Editing a minibinder against a CRM domain-containing protein

Target, a CRM domain-containing protein from Deltaproteobacteria: MSIERAHVGLVQRLSPNLTGRQRRQLRGLAHELHAVVTIGHSGVTTGVIGSLHDALAAHELVKVKFLDTCEEDLSEAAALITQRTSSSLVQKIGHVLVIYRPDPDEPKLQLVSPK

Starting binder, 70 residues: RLELIERVVDFVERELEKEEDSPKPFFRYEYEGIPVFVARKRSPKETRYQIWILFPDGQLHLVRVIRLLQ

Co-folded model of the target and the binder:
């Protein structure tokens, strides 16, 4: 049995830029999703960021729901979440955010050409 | 900053050796107060680990990808 370790050093990753076409594609895909992370009274904590990271690593496209007990401004929360998770905001409607972060090695979702 | 990243990676690699038989897809560690998040992805050809660090600037950074080939 042979095990090879290869490492690729990446120091920083910024939120990916999405075109309007790509954002529309992702919104369409998000229609079938149910929320996988729920944010409550405590708001956007380090634990929440960890949960969002796990969900993005597993699914790339993630729906997040804010409970009525969460007092944070949704626009401010969206900015904080996307900044801290290096993801992009696809949609913000009601108490729901849709965020996207492609797998840095092997993206699962094939986005339309940026044209 | 690079020296810190290499120390974190060395620490994580030692911790991951303890998890070789574990089915867990995600790992969380802390090194000198720095949160570290690891995603394990398995396929028939390889196992990959993605090591992310939450730096004091508040952002997650992917600092290492480790591939264990079969």
């Amino acid at each position: 049995m042979s095990i090879e370790r290869a490492h690729v050093g990446l120091v920083q990753r910024l939120s990916p830029n999405l075109t309007g076409r790509q954002r529309r594609q992702l919104r369409g895909l998000a229609h079938e999703l149910h929320a996988v992370v729920t944010i409550g009274h405590s708001g956007v904590t380090t634990g929440v960021i960890g949960s969002l990271h796990d969900a993005l690593a597993a699914h790339e496209l993630v729906k997040v729901k804010f409970l009525d007990t969460c007092e944070e401004d949704l626009s401010e929360a969206a900015a904080l979440i996307t900044q801290r998770t290096s993801s992009s905001l696809v949609q913000k409607i009601g108490h729901v955010l849709v965020i996207y972060r492609p797998d840095p090695d092997e993206p699962k979702l094939q986005l339309v050409s940026p044209k | 900053r690079l020296e810190l990243i290499e120390r974190v990676v060395d620490f994580v690699e030692r911790e991951l050796e303890k998890e070789e038989d574990s089915p867990k897809p995600f790992f969380r560690y802390e090194y000198e107060g720095i949160p570290v998040f690891v995603a394990r992805k398995r396929s028939p050809k390889e196992t990959r680990y993605q090591i992310w660090i939450l730096f004091p600037d508040g952002q997650l950074h992917l600092v290492r990808v480790i591939r264990l080939l079969q």

The site on the target included a helix running from Thr46 to Ala58, a second helical patch around Arg84, the N-terminal stretch from Met1 to Leu14, and the segment from Arg101 to Lys108. All structures and binding effects here are model predictions, and experiments might show otherwise. The starting binder could not be placed on the target with confidence. Each step edited the incumbent, the best design up to that point, and was compared with it.

Step 1, Arg28→His in the binder's first strand, was computed to be favorable and became the incumbent. The design now had a credible pose, with His28 lying against Gly50 and Asp54 of the target helix and hydrogen bonding to Asp54. A glycine leaves a shallow hollow on a helix, and a compact ring with polar nitrogens probably suited that spot better than a long, flexible arginine.

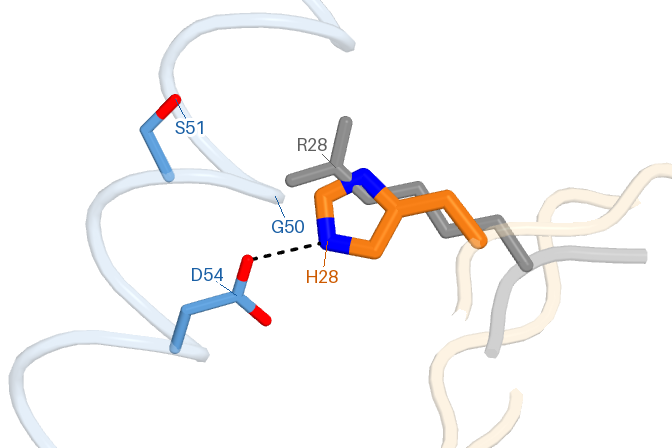
Arg28→His near target Gly50, Ser51 and Asp54, with the old side chain gray, the new one orange and target residues blue. Here and below, any dashes link polar atoms that lie close in one sampled model; a bond that most other predictions lack is treated as absent in the text.

In step 2, Pro35→His/Asp57→Ser was disfavored by the calculation and dropped. Binder Pro35, in the second strand, had rested on target Thr46, while Asp57, in a loop, had only grazed target Gln83. The edited design had no reliable pose, and the loss could not be assigned to either edit alone.

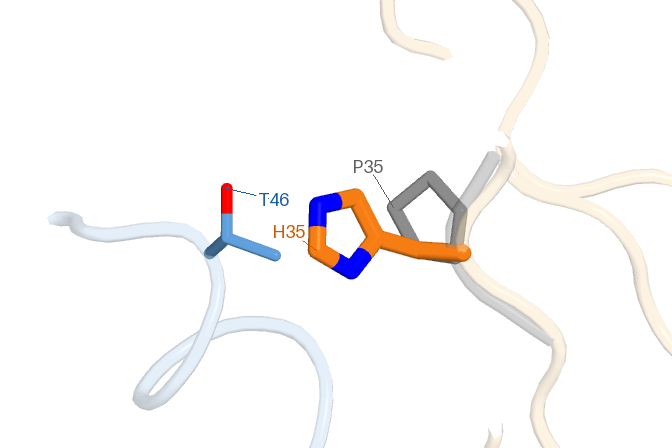
Pro35→His beside target Thr46.

Step 3 made Leu54→Ala in the third strand, which was computed to be strongly unfavorable. Binder Leu54 had made only slight contact with target Arg84, yet with alanine the pose became uncertain. So small a contact hardly explained the result. The leucine may also have supported the binder's own sheet or neighboring interface side chains.

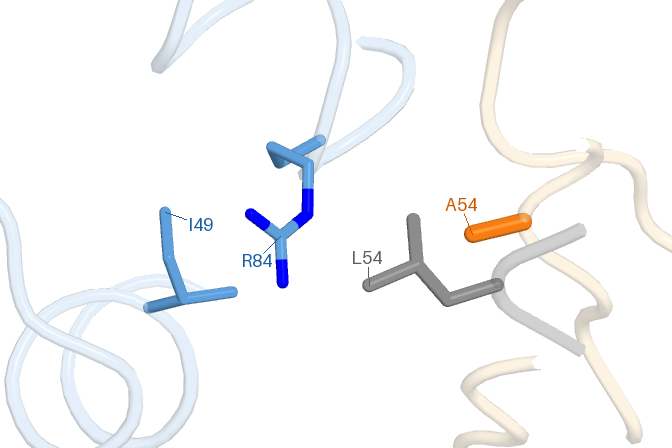
Leu54→Ala with target Ile49 and Arg84.

Pro35→Gln/His61→Arg, in step 4, was computed to be about neutral and was not kept. Gln35 gave up the proline's contact with target Thr46. In the fourth strand, His61 had packed against target Gln12, whereas Arg61 merely brushed Val11 and Gln12. Binder Gln59 traded packing on target Gln83 for a hydrogen bond to Ser86, and binder Val65 left target Val8. Proline at 35 was evidently not essential to a pose, at least in this pairing.

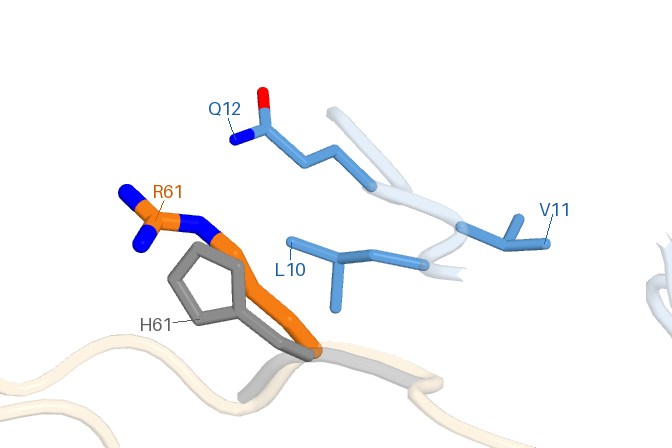
His61→Arg near target Leu10, Val11 and Gln12.

The calculation disfavored step 5, His28→Tyr/Val63→Met. His28 had provided packing and a hydrogen bond at the target helix, while Val63, in the fourth strand, had lightly touched target Val8, Gly9 and Leu10. No dependable pose remained. Tyrosine may have been too long for the place histidine occupied, although the methionine could also have been responsible.

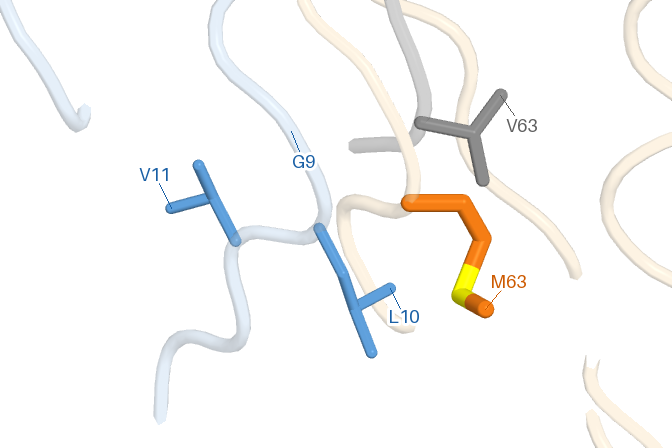
Val63→Met near target Gly9, Leu10 and Val11.

Step 6, Ala39→Gln/Lys41→Gln in the second strand, made little computed difference, and the incumbent stayed. Gln39 packed against target Ala57, which alanine had scarcely reached, and hydrogen bonded to its backbone. Lys41 had made such a backbone bond itself, along with a salt bridge to target Asp103, but had sat near the like charge of target Lys108. Gln41 kept only faint contact with all three. The new bond and the relief of repulsion plausibly offset what the lysine had supplied.

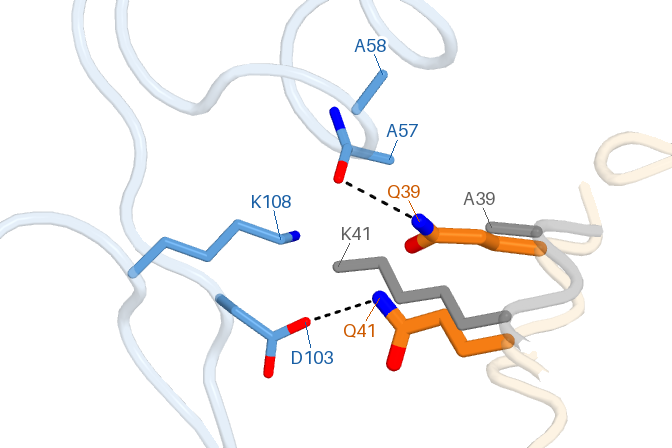
Ala39→Gln/Lys41→Gln with target Ala57, Ala58, Asp103 and Lys108.

In step 7, Phe26→His/Leu62→Phe was favored by the calculation, and both edits were carried forward. In the first strand, Phe26 had covered target Asp54 and Ala58, and His26 kept only Asp54. In the fourth, Leu62 had packed on target Pro104, and Phe62 extended this to Val8 and Val11, with a backbone-to-backbone hydrogen bond to Val11. Binder Trp52 and Leu60 gained contact with target Leu14 and Ile49 respectively, while binder Gln59 left target Gln83. A larger nonpolar ring seemed suited to gathering these hydrophobic residues, and histidine to lying beside a carboxylate, but their contributions were not separated.

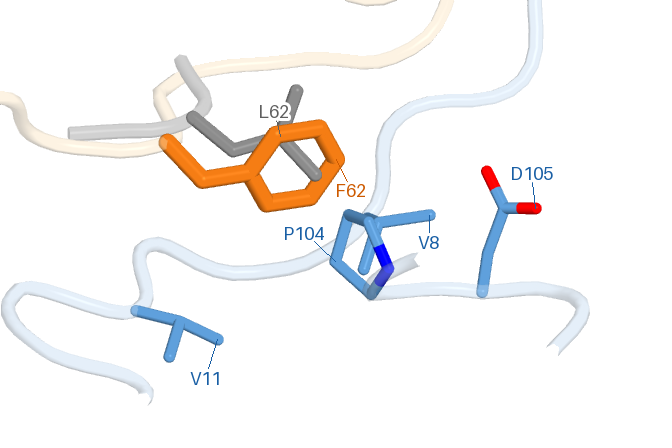
Leu62→Phe among target Val8, Val11, Pro104 and Asp105.

Step 8 tried Phe37→Ile/Leu69→Pro, which was computed to be unfavorable by a wide margin. Phe37, in the second strand, had spanned target Gly50 and His53, but isoleucine reached only His53. Near the binder's C-terminus, Pro69 lost the leucine's packing on target Glu4. The pose moved, breaking the salt bridge from binder Glu13 to target Arg5 and the contacts of binder Trp52 and Phe62 with target Leu14 and Val8. New packing on target Leu10 and a salt bridge from binder Arg67 to target Asp105 did not compensate. Either the missing flat ring or proline's backbone constraint could have caused the move.

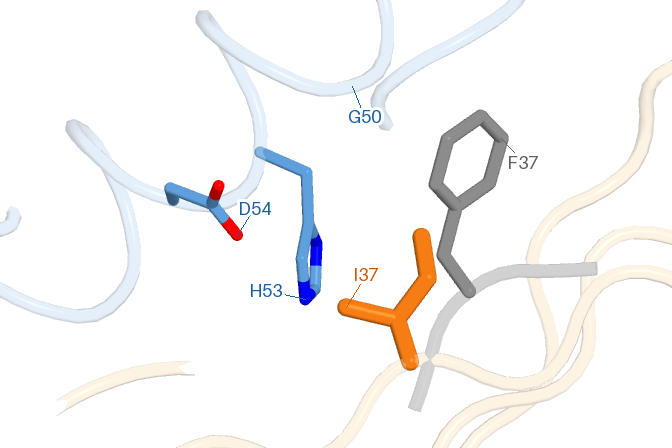
Phe37→Ile against target Gly50, His53 and Asp54.

Leu2→Ala, in the binder's helix, left step 9 essentially level with the incumbent in the calculation and was not adopted. Leu2 had packed on target Leu10, and alanine made no lasting contact. Binder Arg64 replaced Phe62 and Val65 against target Val8, and binder Trp52 left target Leu14. These contacts appeared to be dispensable or interchangeable.

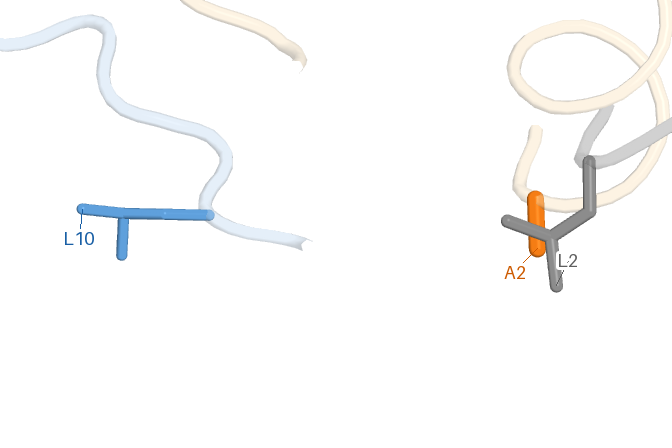
Leu2→Ala near target Leu10.

Step 10, Ile66→Val in the fourth strand, was strongly favored by the calculation and gave a new incumbent. The residue itself hardly met the target, skimming Arg5 as isoleucine and Glu4 as valine. The larger changes lay elsewhere. Binder His28 gained a hydrogen bond to the backbone of target Gly50, and binder Pro35 and Phe37 gained packing on target Thr46 and Ile49. Binder Leu60 gave up target Ile49 and its backbone hydrogen bonds with target Arg84 and Ser86. Removing one methyl group may have let the sheet settle better against the target helix, though the local contacts did not show how.

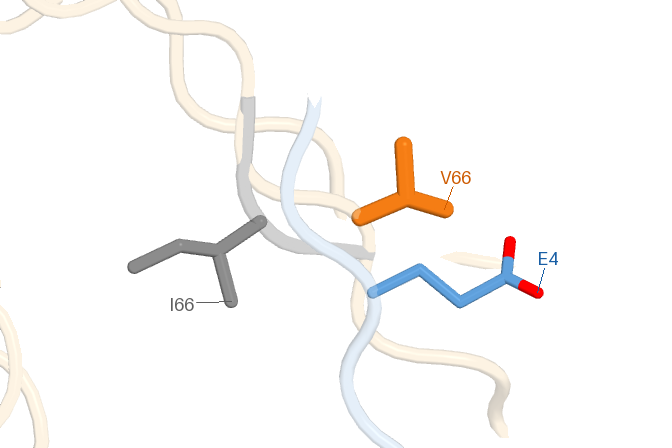
Ile66→Val near target Glu4, with the old binder laid onto the new pose.

In step 11, His26→Leu was computed to be markedly unfavorable. Leucine still packed on target Asp54, and binder Lys41 was no longer close to the like charge of target Lys108, so the contacts offered no clear cause. One possibility was that a purely nonpolar side chain covered the carboxylate without offering it a polar partner.

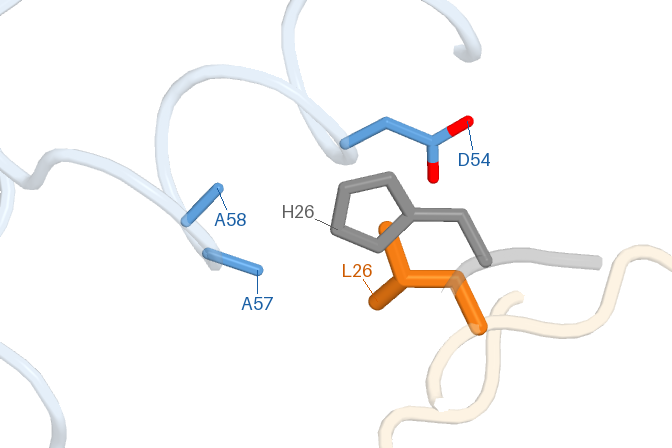
His26→Leu with target Asp54, Ala57 and Ala58.

The calculation heavily disfavored step 12, Asp10→Phe in the binder's helix. Neither side chain held a steady contact with the target, and the only loss was the packing of binder Leu60 on target Ser86. That left the size of the effect unexplained, although replacing a charge with a large hydrophobic ring might have disturbed the binder itself.

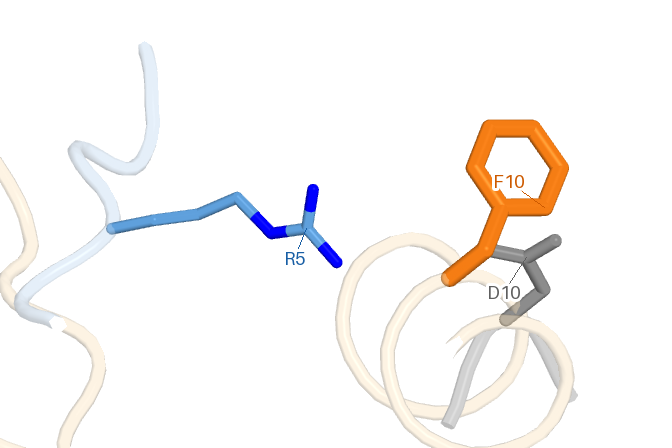
Asp10→Phe with target Arg5.

Step 13 changed the neighboring residue, Val9→Glu, and was computed to be very unfavorable. Valine had made no stable target contact. Glutamate packed on target Arg5 and His7, forming a salt bridge with the first and a hydrogen bond with the second, and binder Trp52 gained contact with target Arg13. The added contacts did not account for the outcome. Valine may have helped hold the binder's helix against its sheet, a role that a charged side chain would fill poorly.

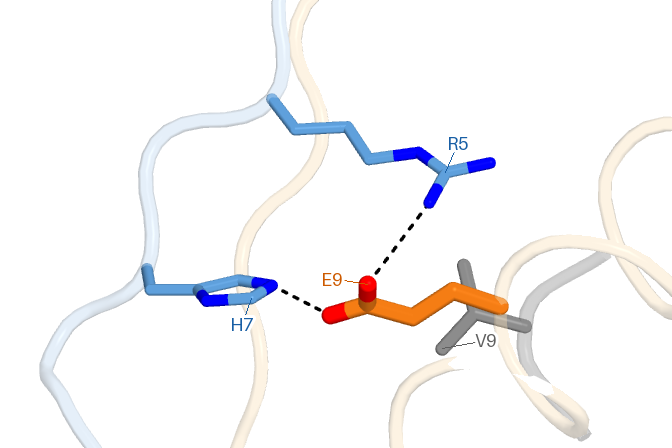
Val9→Glu beside target Arg5 and His7.

Arg48→Asn, in the third strand, was strongly disfavored by the calculation in step 14. Arginine had formed a salt bridge with target Asp105, and the short, neutral asparagine had no steady partner. Farther away, binder His28 lost its bond to the target Gly50 backbone and binder Phe37 left target Ile49. A long cationic side chain at this acidic loop probably helped to seat the whole sheet.

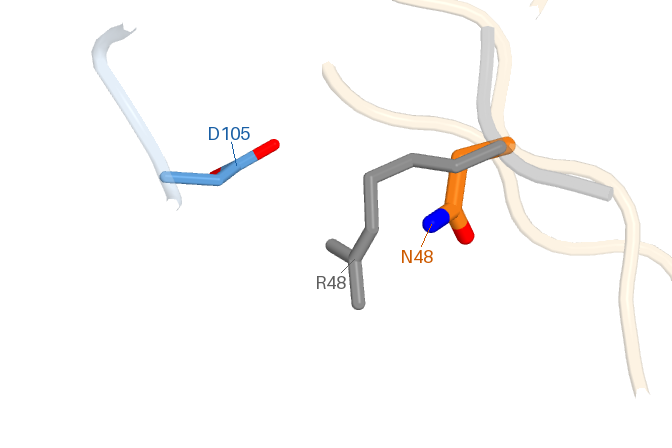
Arg48→Asn near target Asp105.

Step 15, Arg48→Ile/Leu68→Arg, was also computed to be highly unfavorable. Ile48 made only glancing contact with target Asp105 in place of the salt bridge. At the end of the fourth strand, Leu68 had just reached target Ser2, whereas Arg68 formed a salt bridge with target Glu4. Binder His28 again lost its bond to target Gly50, and binder Lys41 moved away from target Lys108. The result was consistent with a need for Arg48 that a charge pair elsewhere could not meet, although Arg68 was not tested alone.

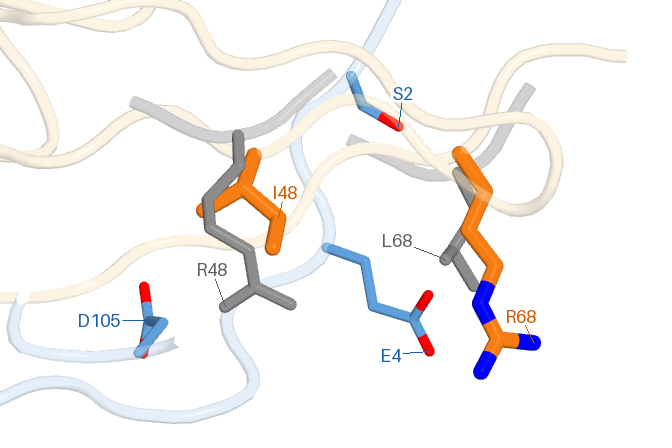
Arg48→Ile/Leu68→Arg with target Ser2, Glu4 and Asp105.

For step 16, Arg67→Glu in the fourth strand, the computed effect was large and unfavorable. Arginine had packed on target Ile3, presumably through its long aliphatic stem, and glutamate kept no consistent contact. The binder changed position. Its Leu60 regained a backbone hydrogen bond with target Arg84, but its His28, Phe37 and Gln50 lost interactions with target Gly50, Ile49 and Asp105 respectively. Both the shorter reach and the reversed charge could have mattered, given the acidic target residues in the region.

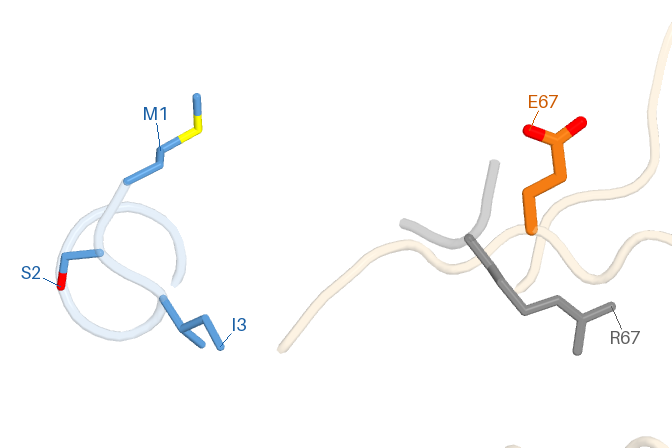
Arg67→Glu near target Met1, Ser2 and Ile3.

Step 17, His26→Lys, was sharply disfavored by the calculation. Although lysine could in principle pair with target Asp54, it made no persistent contact where histidine had packed. Binder His28 lost both its packing on target Asp54 and its bond to the Gly50 backbone, and binder Phe37 came off target Ile49. Together with the leucine result, this suggested that the position called for a compact polar ring, and that neither bulk nor positive charge was enough.

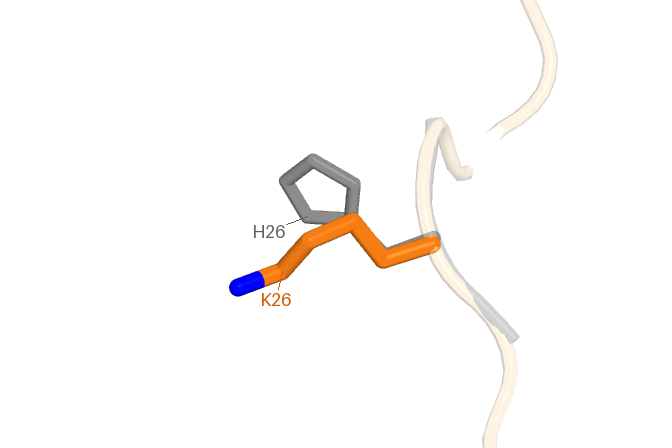
His26→Lys, with the old binder laid onto the new pose and no target residue near enough to draw.

In step 18, Gln50→Leu/Val66→Lys was computed to be roughly neutral and was set aside. Leu50, in the third strand, kept the glutamine's packing on target Pro104 but could not make its hydrogen bonds to Asp103 and Asp105. Lys66 turned valine's faint contact with target Glu4 into a hydrogen bond between backbones. Binder Arg48 gained salt bridges with target Asp103 and Glu106, and binder Gly58 a backbone hydrogen bond to target Gln83, while binder Lys41 and Trp52 lost their hold on target Asp103 and Pro104. The acidic loop seemed to accept a different set of partners, with gains balancing losses.

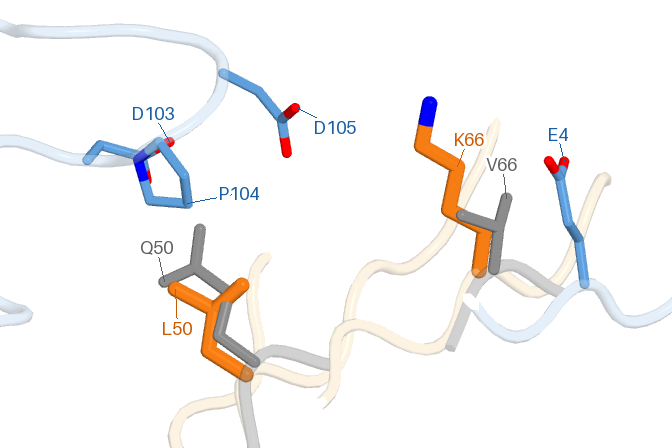
Gln50→Leu/Val66→Lys with target Glu4, Asp103, Pro104 and Asp105.

Step 19, Leu69→Met, produced no appreciable computed change and was not retained. Both side chains packed on target Met1, as might be expected of two flexible nonpolar residues of similar size. Binder Gln59 and Leu60 picked up contacts with target Leu10 and Val11 without a discernible benefit.

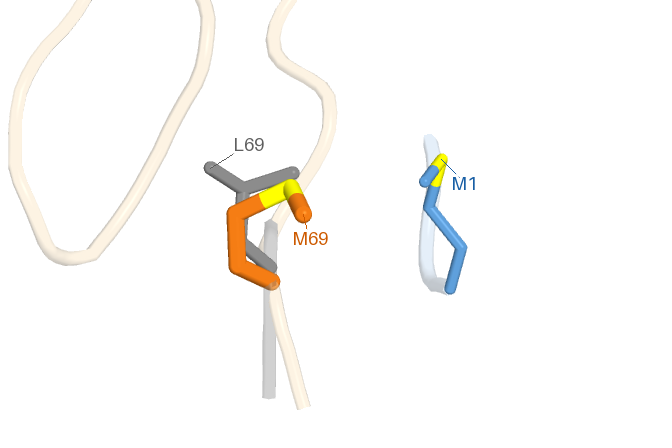
Leu69→Met against target Met1.

The best design overall was the incumbent from step 10, carrying Phe26→His/Arg28→His/Leu62→Phe/Ile66→Val. It was strongly favored over the start by the calculation and had a confidently predicted interface.

Final binder: RLELIERVVDFVERELEKEEDSPKPHFHYEYEGIPVFVARKRSPKETRYQIWILFPDGQLHFVRVVRLLQ

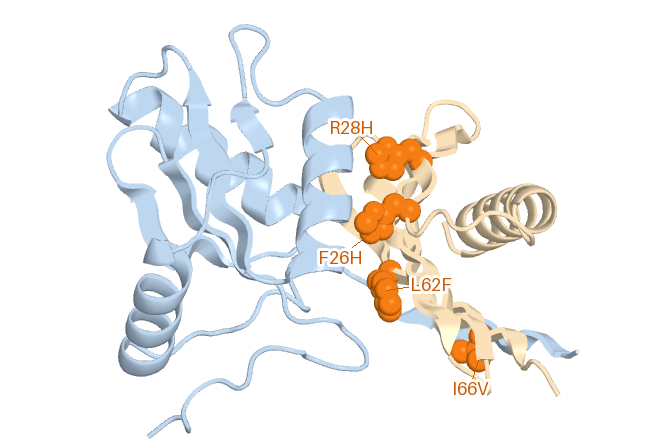
The final complex, with the target pale blue, the binder pale orange and the side chains that differ from the start as orange spheres.

The predictions favored a binder sheet that held both the target helix and the acidic loop. At the helix they favored rings: binder His28 at target Gly50 and Asp54, His26 at Asp54, and Phe37 across Ile49, Gly50 and His53, with binder Pro35 resting on target Thr46. At the loop they favored a long cation, binder Arg48, paired with target Asp105. Binder Arg64 also paired with that aspartate, while binder Lys41 and Gln50 added polar contacts that could be exchanged when other edits accompanied them.

Large nonpolar side chains filled the space around these anchors. Binder Trp52 met target His53, Arg101 and Pro104, and Phe62 met Leu14 and Pro104. Binder Leu54 lay on target Arg84, and Leu60 on His53, Thr85 and Ser86. Along the target's N-terminal stretch, the favored design paired binder Glu13 with Arg5, placed Arg67 on Ile3, and accepted leucine or methionine at 69 against Met1. Valine was preferred to isoleucine at binder position 66.

The predictions argued against leucine or lysine at binder position 26, removing the charge at 48, reversing it at 67, and trimming Leu54 to alanine. They also disfavored glutamate at 9 and phenylalanine at 10 in the binder's helix, although the original residues had no steady target contact. In the computed results, new contacts did not make up for a loosened hold on the target helix and acidic loop.